User: What surface does the binder cover on this target, a bacterial Holliday junction resolvase?
The target sequence is MVNGKQKGSAGERELAGKLREHGFTARRSQQFCGAAGDSDVLCTELAEYHIECKRVEKLNVDNAMDQSLRDCKDKTPIVCHRRNHKPWLVTMYLEDWLKLVKNER
The starting antibody Fv is VH: EVQLVESGGGLVQPGGSLRLSCAASGFAVYNYAMHWVRQAPGKGLEWVAAISVRFGLIYYADSVKGRFTISADTSKNTAYLQMNSLRAEDTAVYYCSRIVEGENGGVWGQGTLVTVSS VL: DIQMTQSPSSLSASVGDRVTITCRASQDVYDAVAWYQQKPGKAPKLLIYSADTLDSGVPSRFSGSRSGTDFTLTISSLQPEDFATYYCQQLVSYPYTFGQGTKVEIK

Here is the predicted structure of the unmutated complex.
Amino acid sequence: MVNGKQKGSAGERELAGKLREHGFTARRSQQFCGAAGDSDVLCTELAEYHIECKRVEKLNVDNAMDQSLRDCKDKTPIVCHRRNHKPWLVTMYLEDWLKLVKNER
Amino acid sequence: EVQLVESGGGLVQPGGSLRLSCAASGFAVYNYAMHWVRQAPGKGLEWVAAISVRFGLIYYADSVKGRFTISADTSKNTAYLQMNSLRAEDTAVYYCSRIVEGENGGVWGQGTLVTVSS
Amino acid sequence: DIQMTQSPSSLSASVGDRVTITCRASQDVYDAVAWYQQKPGKAPKLLIYSADTLDSGVPSRFSGSRSGTDFTLTISSLQPEDFATYYCQQLVSYPYTFGQGTKVEIK
């Protein structure tokens, strides 16, 4: 059985690489800094977002969003998630998405 | 089938200007960060600049800030490097690259030589 | 800027030798390190990304590892086609700096 901690960190590396592919400045969060609530992936250009990363085949979206909300402090909580052989998806609260759409005018 | 082809290199005097082109095929430049990397004769690789058109991101190495401008024309699927106030130390082979980790690997062009000499 | 200090600058080796090249980052770059191979007159070729993951089609004799800010590229049994110059690159923050390169020459 693959180490669950190793699989989680592999997903975070994968997401960070995907963001870099698009030109963003991204990395995995420091696991040993001791600060609870840091994003799983840090992205300088997306500093207003708290990013939870889930690389799982069966995602409980509500539980993942609840975790992101608990940890986000004053940032906007999102979950970036992916299953094998599927594209990355982002889940966010409707109100946060509506704010983005309104501002894009 | 992903390909990058650089052009526009040549001989130029110090203080002169050149514009390099990086024509892309097999993918849309709009969707990827495009990078310029140079290599002086007999020397190592030096990252120069990056652009993401889709996300409005532009970055430069300190050695070229204020003199070089990276841009792209998505209708021509081509990235550019406008090089002004050229110096002898800018002499290098210039590569464009889609620095991509994972399944598609890194994609690099063949390079174009810029020589800055009296 | 993050400096990537690569060593040795050159080495001579025979076919079949185990070759180790190191790269030290001036600050934490986590696992955001790539390794490239470059042959004369050619563009660099990606070998390893995320410090330890082989790119598609790269022979298994290549491996990468990380210990803190120290990164290692290993060729377990050098082949004739492996005589080239190798570069590390950090991808944690712009500018995405390269190491100075390590030239691997035939003995």
């Amino acid at each position: 059985m693959v180490n669950g901690k190793q699989k989680g960190s592999a997903g975070e590396r994968e997401l960070a690489g995907k963001l870099r592919e698009h030109g963003f400045t991204a990395r995995r969060s420091q696991q040993f800094c001791g600060a609870a609530g840091d994003s799983d992936v840090l992205c300088t250009e997306l500093a207003e977002y708290h990013i939870e990363c889930k690389r799982v085949e069966k995602l409980n979206v509500d539980n993942a969003m609840d975790q992101s909300l608990r940890d986000c402090k004053d940032k906007t909580p999102i979950v970036c998630h992916r299953r094998n052989h599927k594209p990355w998806l982002v889940t966010m609260y409707l109100e946060d998405w509506l704010k983005l759409v309104k501002n894009e005018r | 089938e992903v390909q990058l082809v650089e052009s526009g290199g040549g001989l130029v005097q110090p203080g002169g200007s050149l514009r390099l082109s990086c024509a892309a095929s097999g993918f849309a430049v709009y969707n990827y960060a495009m990078h310029w990397v140079r290599q002086a004769p007999g020397k190592g690789l030096e990252w120069v600049a990056a652009i993401s058109v889709r996300f409005g991101l532009i970055y430069y190495a300190d050695s070229v800030k204020g003199r070089f401008t990276i841009s792209a024309d998505t209708s021509k699927n081509t990235a550019y490097l406008q090089m002004n106030s050229l110096r002898a130390e800018d002499t290098a082979v210039y590569y464009c690259s889609r620095i991509v980790e994972g399944e598609n690997g890194g994609v690099w062009g063949q390079g174009t030589l810029v020589t800055v000499s009296s | 800027d993050i400096q990537m200090t690569q060593s040795p600058s050159s080495l001579s080796a025979s076919v079949g030798d185990r070759v180790t090249i190191t790269c030290r980052a001036s600050q934490d770059v986590y696992d955001a390190v790539a390794w490239y191979q470059q042959k004369p007159g050619k563009a660099p070729k990606l070998l390893i990304y995320s410090a330890d993951t082989l790119d598609s089609g790269v022979p298994s004799r290549f491996s990468g590892s990380r210990s803190g800010t120290d990164f290692t590229l290993t060729i377990s049994s050098l082949q004739p086609e492996d005589f080239a110059t190798y570069y590390c690159q950090q991808l944690v923050s712009y500018p995405y700096t390269f190491g100075q390169g390590t030239k691997v020459e035939i003995k």

Reply: It covers the helix running from Arg13 to His22, the turn at Gly23 and Phe24, and the following strand through Arg28, with Glu45 alongside. All structures and binding outcomes here come from computer prediction, not measurement. H: and L: mark the binder's heavy and light chains, each numbered sequentially; residues without a prefix are the target's.

User: Would L:S93E be worth keeping for binding purposes?

Reply: Not especially; predicted binding barely changes. Serine and glutamate both only graze Thr25 from CDR-L3, so the added charge apparently finds no partner.

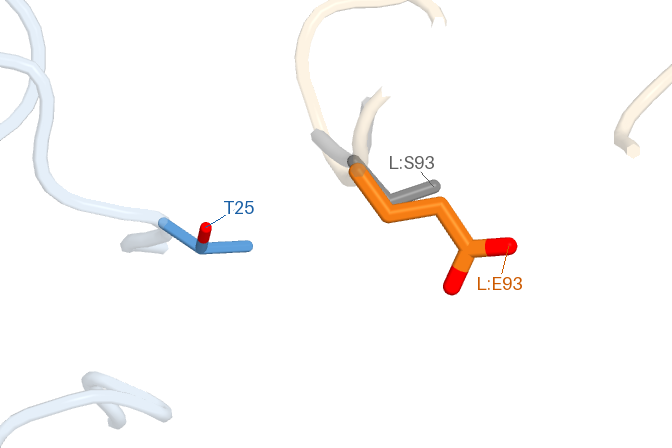
L:S93E beside Thr25, with the old side chain gray, the new one orange and target residues blue. Throughout, dashed lines are the polar contacts of just the one model drawn; the text goes by what most predictions agree on, which may be fewer bonds.

User: True or false: H:N31S with L:Y94H would boost affinity.

Reply: False; predicted affinity stays about level. H:Ser31 keeps the hydrogen bond to His22, which uses the binder's backbone. L:His94 loses the tyrosine's bond to the Gly23 backbone, suggesting that bond is dispensable. The starting sequence remains the working design.

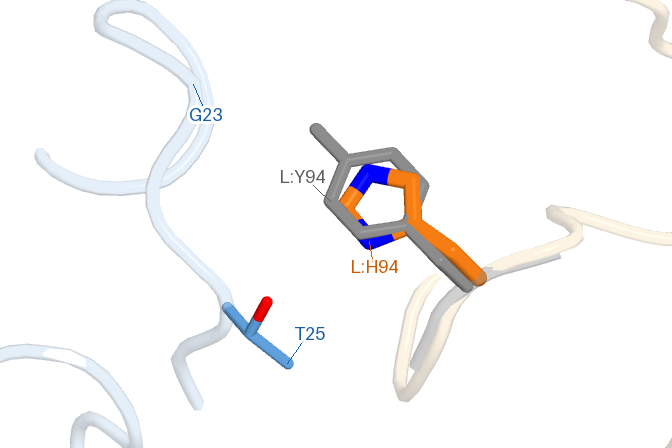
L:Y94H with Gly23 and Thr25.

User: Is the H:A33L variant a weaker or stronger partner?

Reply: Far weaker, the prediction suggests. H:Ala33 in CDR-H1 hydrogen-bonds to Glu21, backbone to backbone, while the leucine design cannot be placed reliably. So close an approach probably leaves no room for a larger side chain.

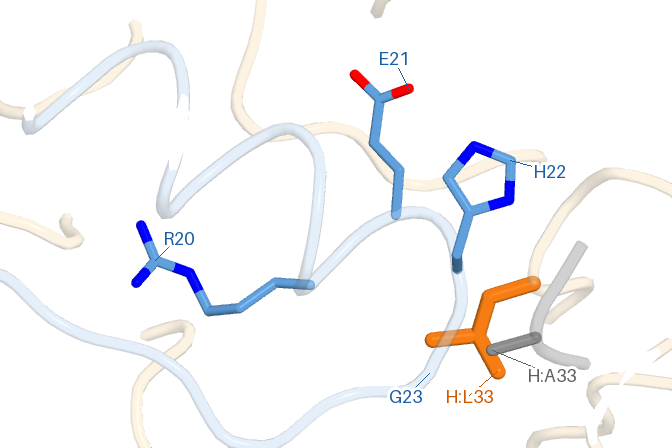
H:A33L with Arg20, Glu21, His22 and Gly23.

User: Do H:Y32K, H:E101S, L:A32Q and L:T53G together leave binding unchanged?

Reply: No, predicted binding goes down, and the binding geometry becomes uncertain. The mutations remove the H:Tyr32 ring lying against Glu21 and the H:Glu101 salt bridge to Arg20, and alter residues skirting Arg20 and Arg13. Any could contribute.

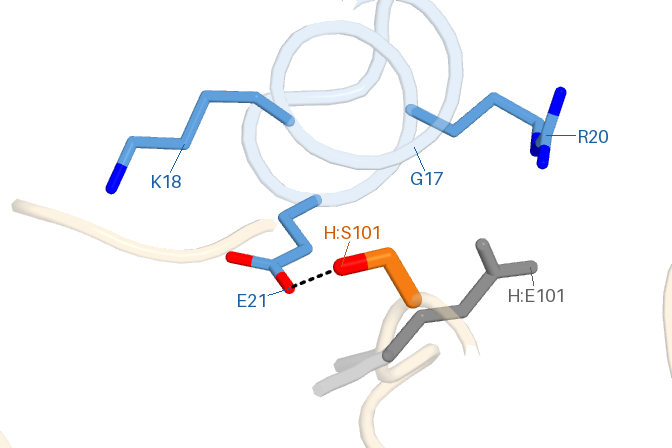
H:E101S with Gly17, Lys18, Arg20 and Glu21.

User: Is the L:Y30D variant a poorer binder than the working design?

Reply: No, it is predicted to bind better, and becomes the working design. The CDR-L1 tyrosine touches Arg27 and Gln30. Aspartate instead forms a salt bridge with Arg28 and a hydrogen bond to its backbone, while L:Asp28 gains bonds to Arg27 and Gln30. These neighboring arginines seem better served by a small acid than by a ring.

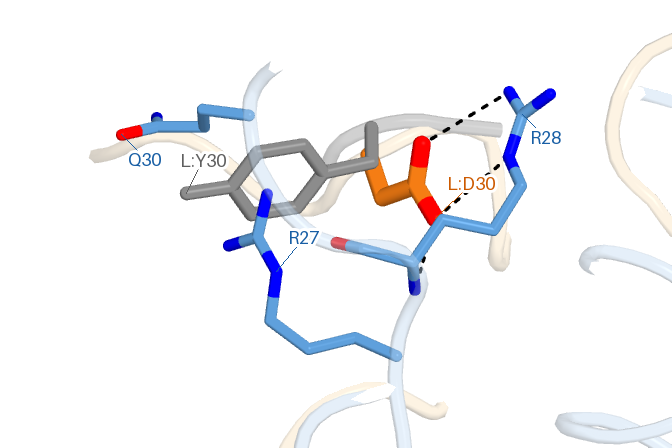
L:Y30D with Arg27, Arg28 and Gln30.

User: Would H:Y32H, H:F55M, H:V100I and L:Y94Q be worth adopting together?

Reply: No, computed binding declines. H:Met55 still meets His22 and Phe24, and H:Ile100 still meets Glu21, but H:His32 loosens from Glu21 and L:Gln94 lets go of Gly23. Losing three aromatic rings may outweigh new CDR-L1 contacts with Arg20.

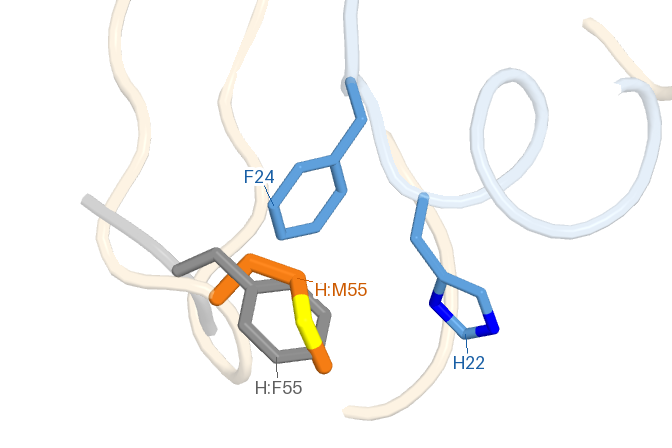
H:F55M with His22 and Phe24.

User: True or false: combining H:N31S, H:V100E, H:G102D and H:G106M would raise affinity.

Reply: True, predicted affinity goes up, and all four enter the working design. Where glycine has no lasting contact, H:Asp102 in CDR-H3 forms a salt bridge with Lys18 and a backbone hydrogen bond to Glu21, despite that residue's like charge. H:Glu100 eases away from Glu21, H:Ser31 keeps its bond, and H:Met106 stays off the target. H:Ile99 settles against Arg20 and Glu21, while the salt bridges from H:Glu101 to Arg20 and L:Asp52 to Arg13 disappear. The aspartate is a plausible contributor, but is not isolated.

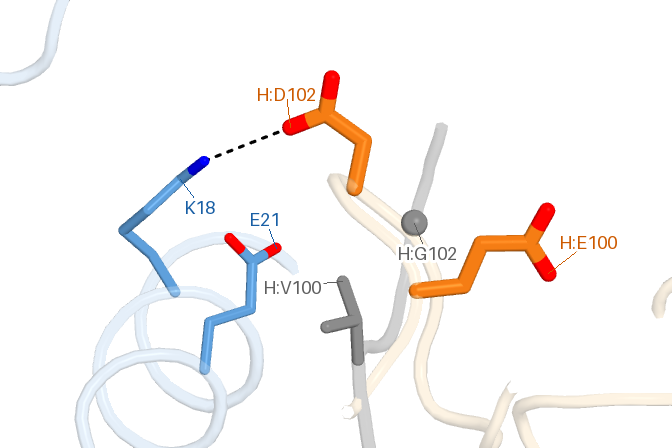
H:G102D and H:V100E with Lys18 and Glu21.

User: Do H:D102G, H:N104D, H:M106N and L:D30Y make a weaker or stronger partner?

Reply: Much weaker, it appears, with no dependable modelled placement. The design gives up the aspartates paired with Lys18 and Arg28, which probably matters more than changing H:Asn104 and H:Met106, with their little or no contact.

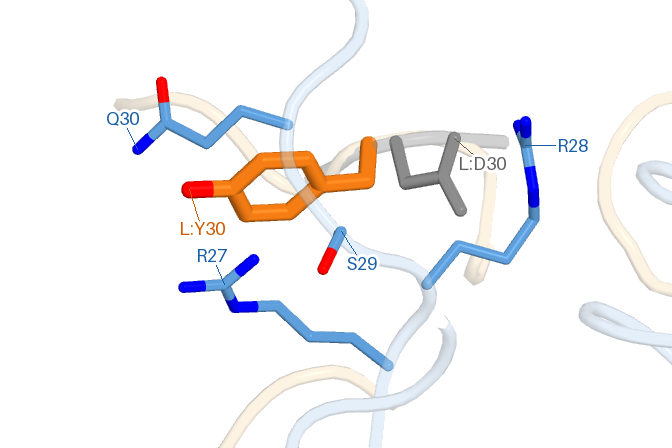
L:D30Y with Arg27, Arg28, Ser29 and Gln30.

User: Does the set H:Y32D, H:F55M, H:L57D and H:D102V leave binding unchanged?

Reply: No, predicted binding falls. H:Asp32 leaves Glu21, H:Met55 and H:Asp57 lose Phe24, and H:Val102 touches Glu14 instead of pairing with Lys18. The binder shifts, making new contacts but breaking its hydrogen bonds to the backbone around Glu21 and His22. Acids likely suit neither the vicinity of Glu21 at H:32 nor the nonpolar Phe24 at H:57.

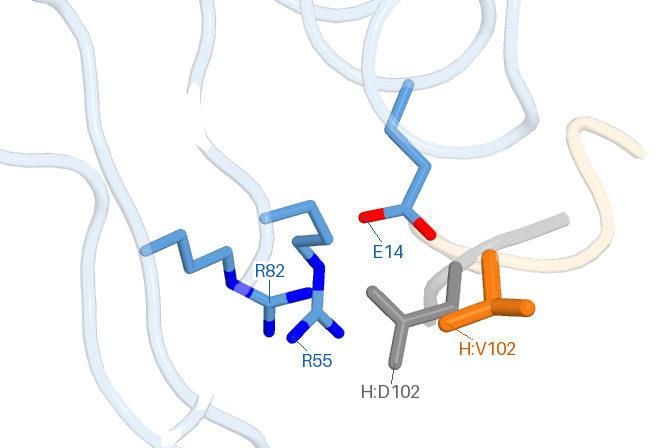
H:D102V with Glu14, Arg55 and Arg82, the old binder laid onto the new pose.

User: Is the H:E103K variant a poorer binder than the working design?

Reply: No, it is predicted to be about equivalent, and is not carried forward. The glutamate has no lasting contact and the lysine only brushes Glu21, so this position seems indifferent to charge.

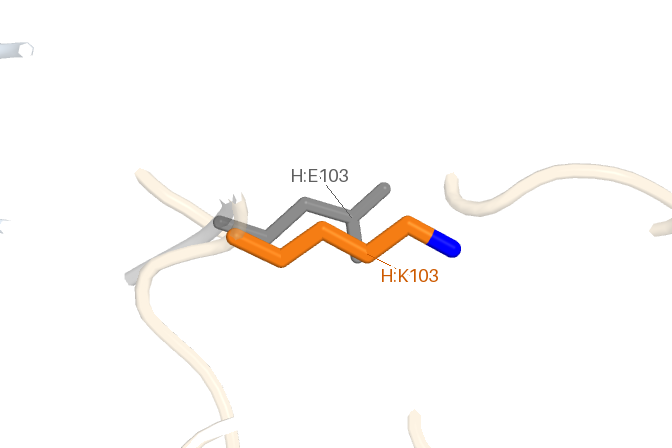
H:E103K, with no target residue close enough to be drawn.

User: Would H:E100I, H:D102L, L:D28G and L:Y96F be worth keeping as a group?

Reply: No, modelled binding declines. H:Leu102 loses Lys18 and Glu21, and L:Gly28 loses its bonds to Arg27. H:Ile100 remains marginal and L:Phe96 drifts out of contact. A new salt bridge from H:Arg98 to Glu21 apparently cannot make up for the missing acids.

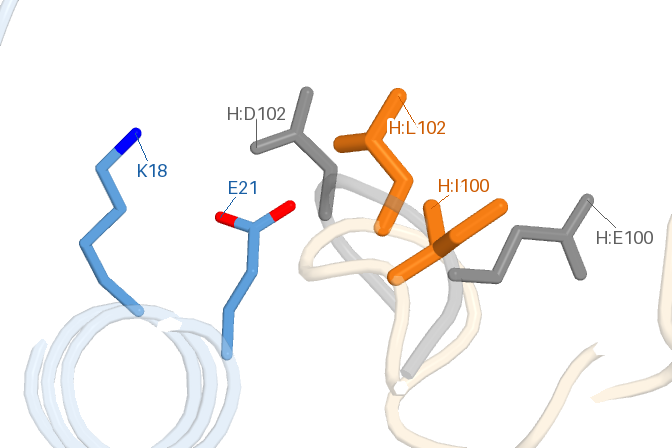
H:D102L and H:E100I with Lys18 and Glu21.

User: True or false: H:N104K would boost affinity.

Reply: False; predicted affinity goes down. The asparagine lightly touches Gly17 and Arg20, whereas lysine holds no contact. H:Glu103 moves against Glu14 and Gly17, and H:Asp102 loses Lys18. A positive charge near this basic helix may rearrange the loop.

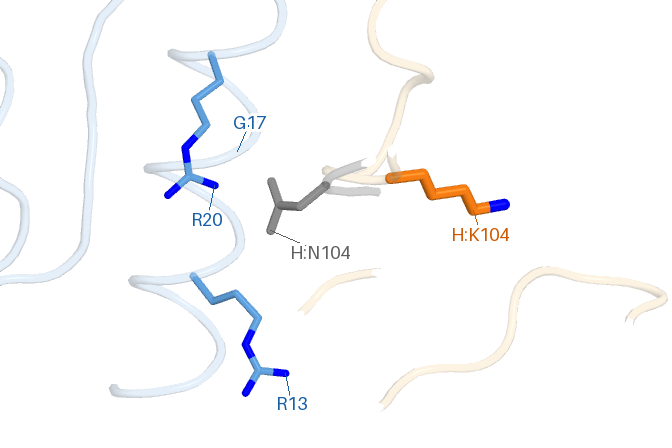
H:N104K with Arg13, Gly17 and Arg20.

User: Is the design with H:L57Y and L:Y96W a weaker or stronger partner?

Reply: Weaker, by the prediction. H:Tyr57 keeps Phe24 but trades Gly23 for Glu45, L:Trp96 loses the tyrosine's faint contact with Arg20 and Phe24, and H:Ile99 slips off Arg20. Either larger ring could be spoiling the fit.

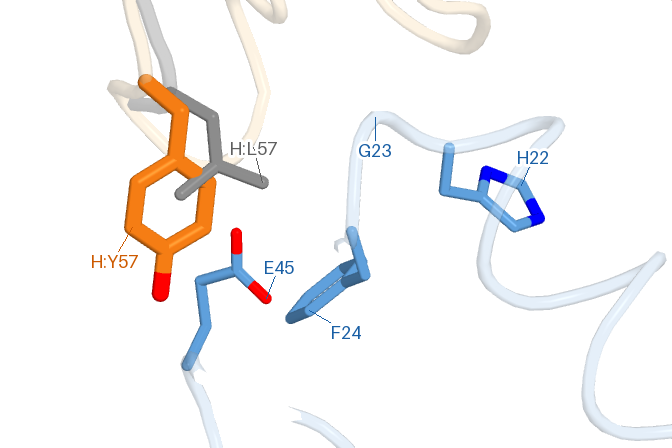
H:L57Y with His22, Gly23, Phe24 and Glu45.

User: Do H:Y59L, H:E101K, L:D31Q and L:L91A leave binding unchanged?

Reply: No, computed binding drops. H:Leu59 cannot hydrogen-bond to Glu45, and L:Gln31 gives up the salt bridges to Arg13 and Arg28, while L:Asp30 swings toward Arg13. H:Lys101 stays peripheral and L:Ala91 keeps the backbone bond to Arg20. The lost polar pairings are the likeliest cost.

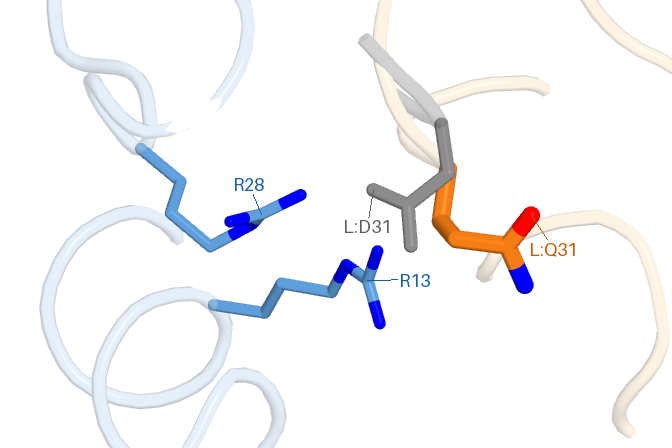
L:D31Q with Arg13 and Arg28.

User: Do H:Y59R, L:D31Y, L:L91I and L:Y94N give a poorer binder than the working design?

Reply: Yes, a far poorer one is predicted. H:Arg59 gains a salt bridge with Glu45 and a hydrogen bond to Thr25, and L:Ile91 still bonds to Arg20. However, L:Tyr31 cannot pair with the arginines' charges, L:Asn94 loses Gly23, and H:Asp102 loses Lys18. An attractive new contact need not rescue a design that sheds others.

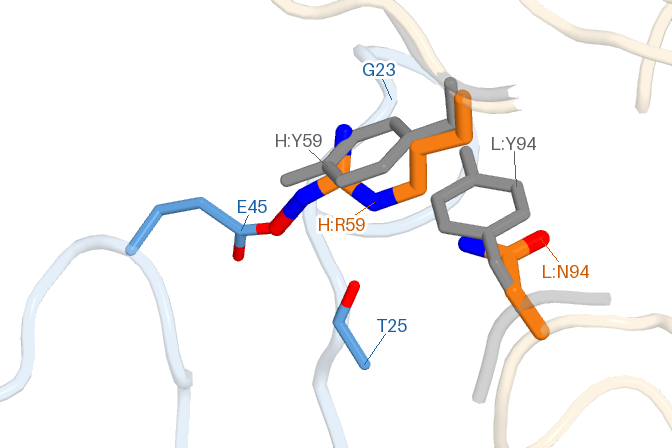
H:Y59R and L:Y94N with Gly23, Thr25 and Glu45.

User: Would H:S52E with H:E100T be worth keeping?

Reply: No, predicted binding declines sharply, and the complex is too uncertain to read. H:Ser52 in CDR-H2 hydrogen-bonds to the His22 backbone, where a longer, charged glutamate probably fits badly. H:Glu100 only skims Glu21, though its replacement cannot be cleared of blame.

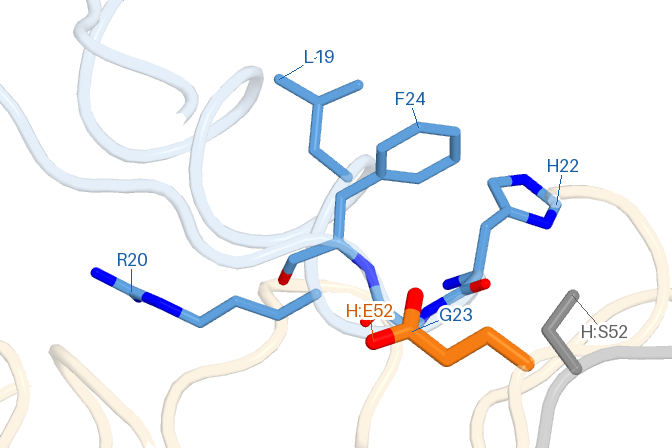
H:S52E with Leu19, Arg20, His22, Gly23 and Phe24, the variant laid onto the earlier design's pose.

User: True or false: L:S50Y with L:L91F would boost affinity.

Reply: True, predicted affinity rises, and both join the working design. Serine hardly reaches Arg13 from CDR-L2, whereas L:Tyr50 rests against it, a favorable arrangement for a ring and an arginine. L:Asp31 lies less snugly against Arg13 but keeps its salt bridge. L:Phe91 retains leucine's backbone bond to Arg20, so the contacts do not show what its ring adds. Neither mutation is tested alone.

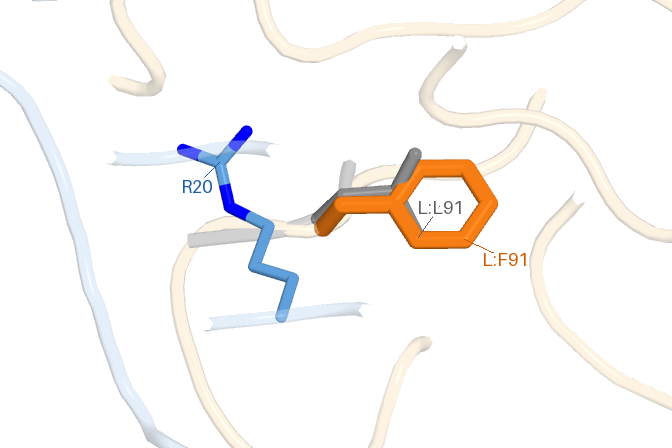
L:L91F with Arg20.

User: Which design is best overall?

Reply: That last one, carrying H:N31S, H:V100E, H:G102D, H:G106M, L:Y30D, L:S50Y and L:L91F. It is predicted to bind far better than the start, with a confidently modelled interface.
Its sequence is VH: EVQLVESGGGLVQPGGSLRLSCAASGFAVYSYAMHWVRQAPGKGLEWVAAISVRFGLIYYADSVKGRFTISADTSKNTAYLQMNSLRAEDTAVYYCSRIEEDENGMVWGQGTLVTVSS VL: DIQMTQSPSSLSASVGDRVTITCRASQDVDDAVAWYQQKPGKAPKLLIYYADTLDSGVPSRFSGSRSGTDFTLTISSLQPEDFATYYCQQFVSYPYTFGQGTKVEIK

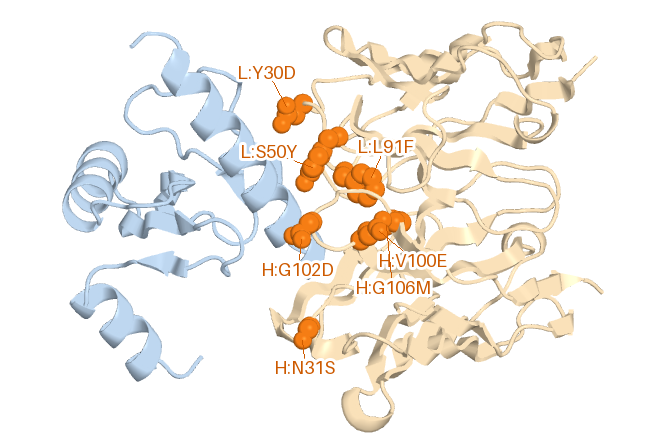
The whole final complex, with the target pale blue, the binder pale orange and side chains that differ from the start as orange spheres.

User: What does this target want from a binder?

Reply: The predictions favor acids facing its basic residues: aspartates at L:28, L:30 and L:31 for Arg27, Arg28 and Arg13, and at H:102 for Lys18. Only the gain at L:30 is shown by a lone mutation.

Around the end of the helix they favor a close fit, with small H:Ala33 and H:Ser52 bonding to the backbone of Glu21 and His22. Nonpolar H:Phe55 and H:Leu57 cover Phe24, H:Ile99 lies against Arg20 and Glu21, and H:Tyr59 reaches Glu45. H:31 and L:91 bond through their own backbones, and the best design has rings at L:50 and L:91. L:93 and H:103 tolerate the charge changes tried.

The predictions argue against bulk at H:33 and lysine at H:104. Less certainly, since these changes come in groups, they discourage glutamate at H:52, aspartate or tyrosine at H:57, and removing the aspartates that pair with the target's arginines and Lys18.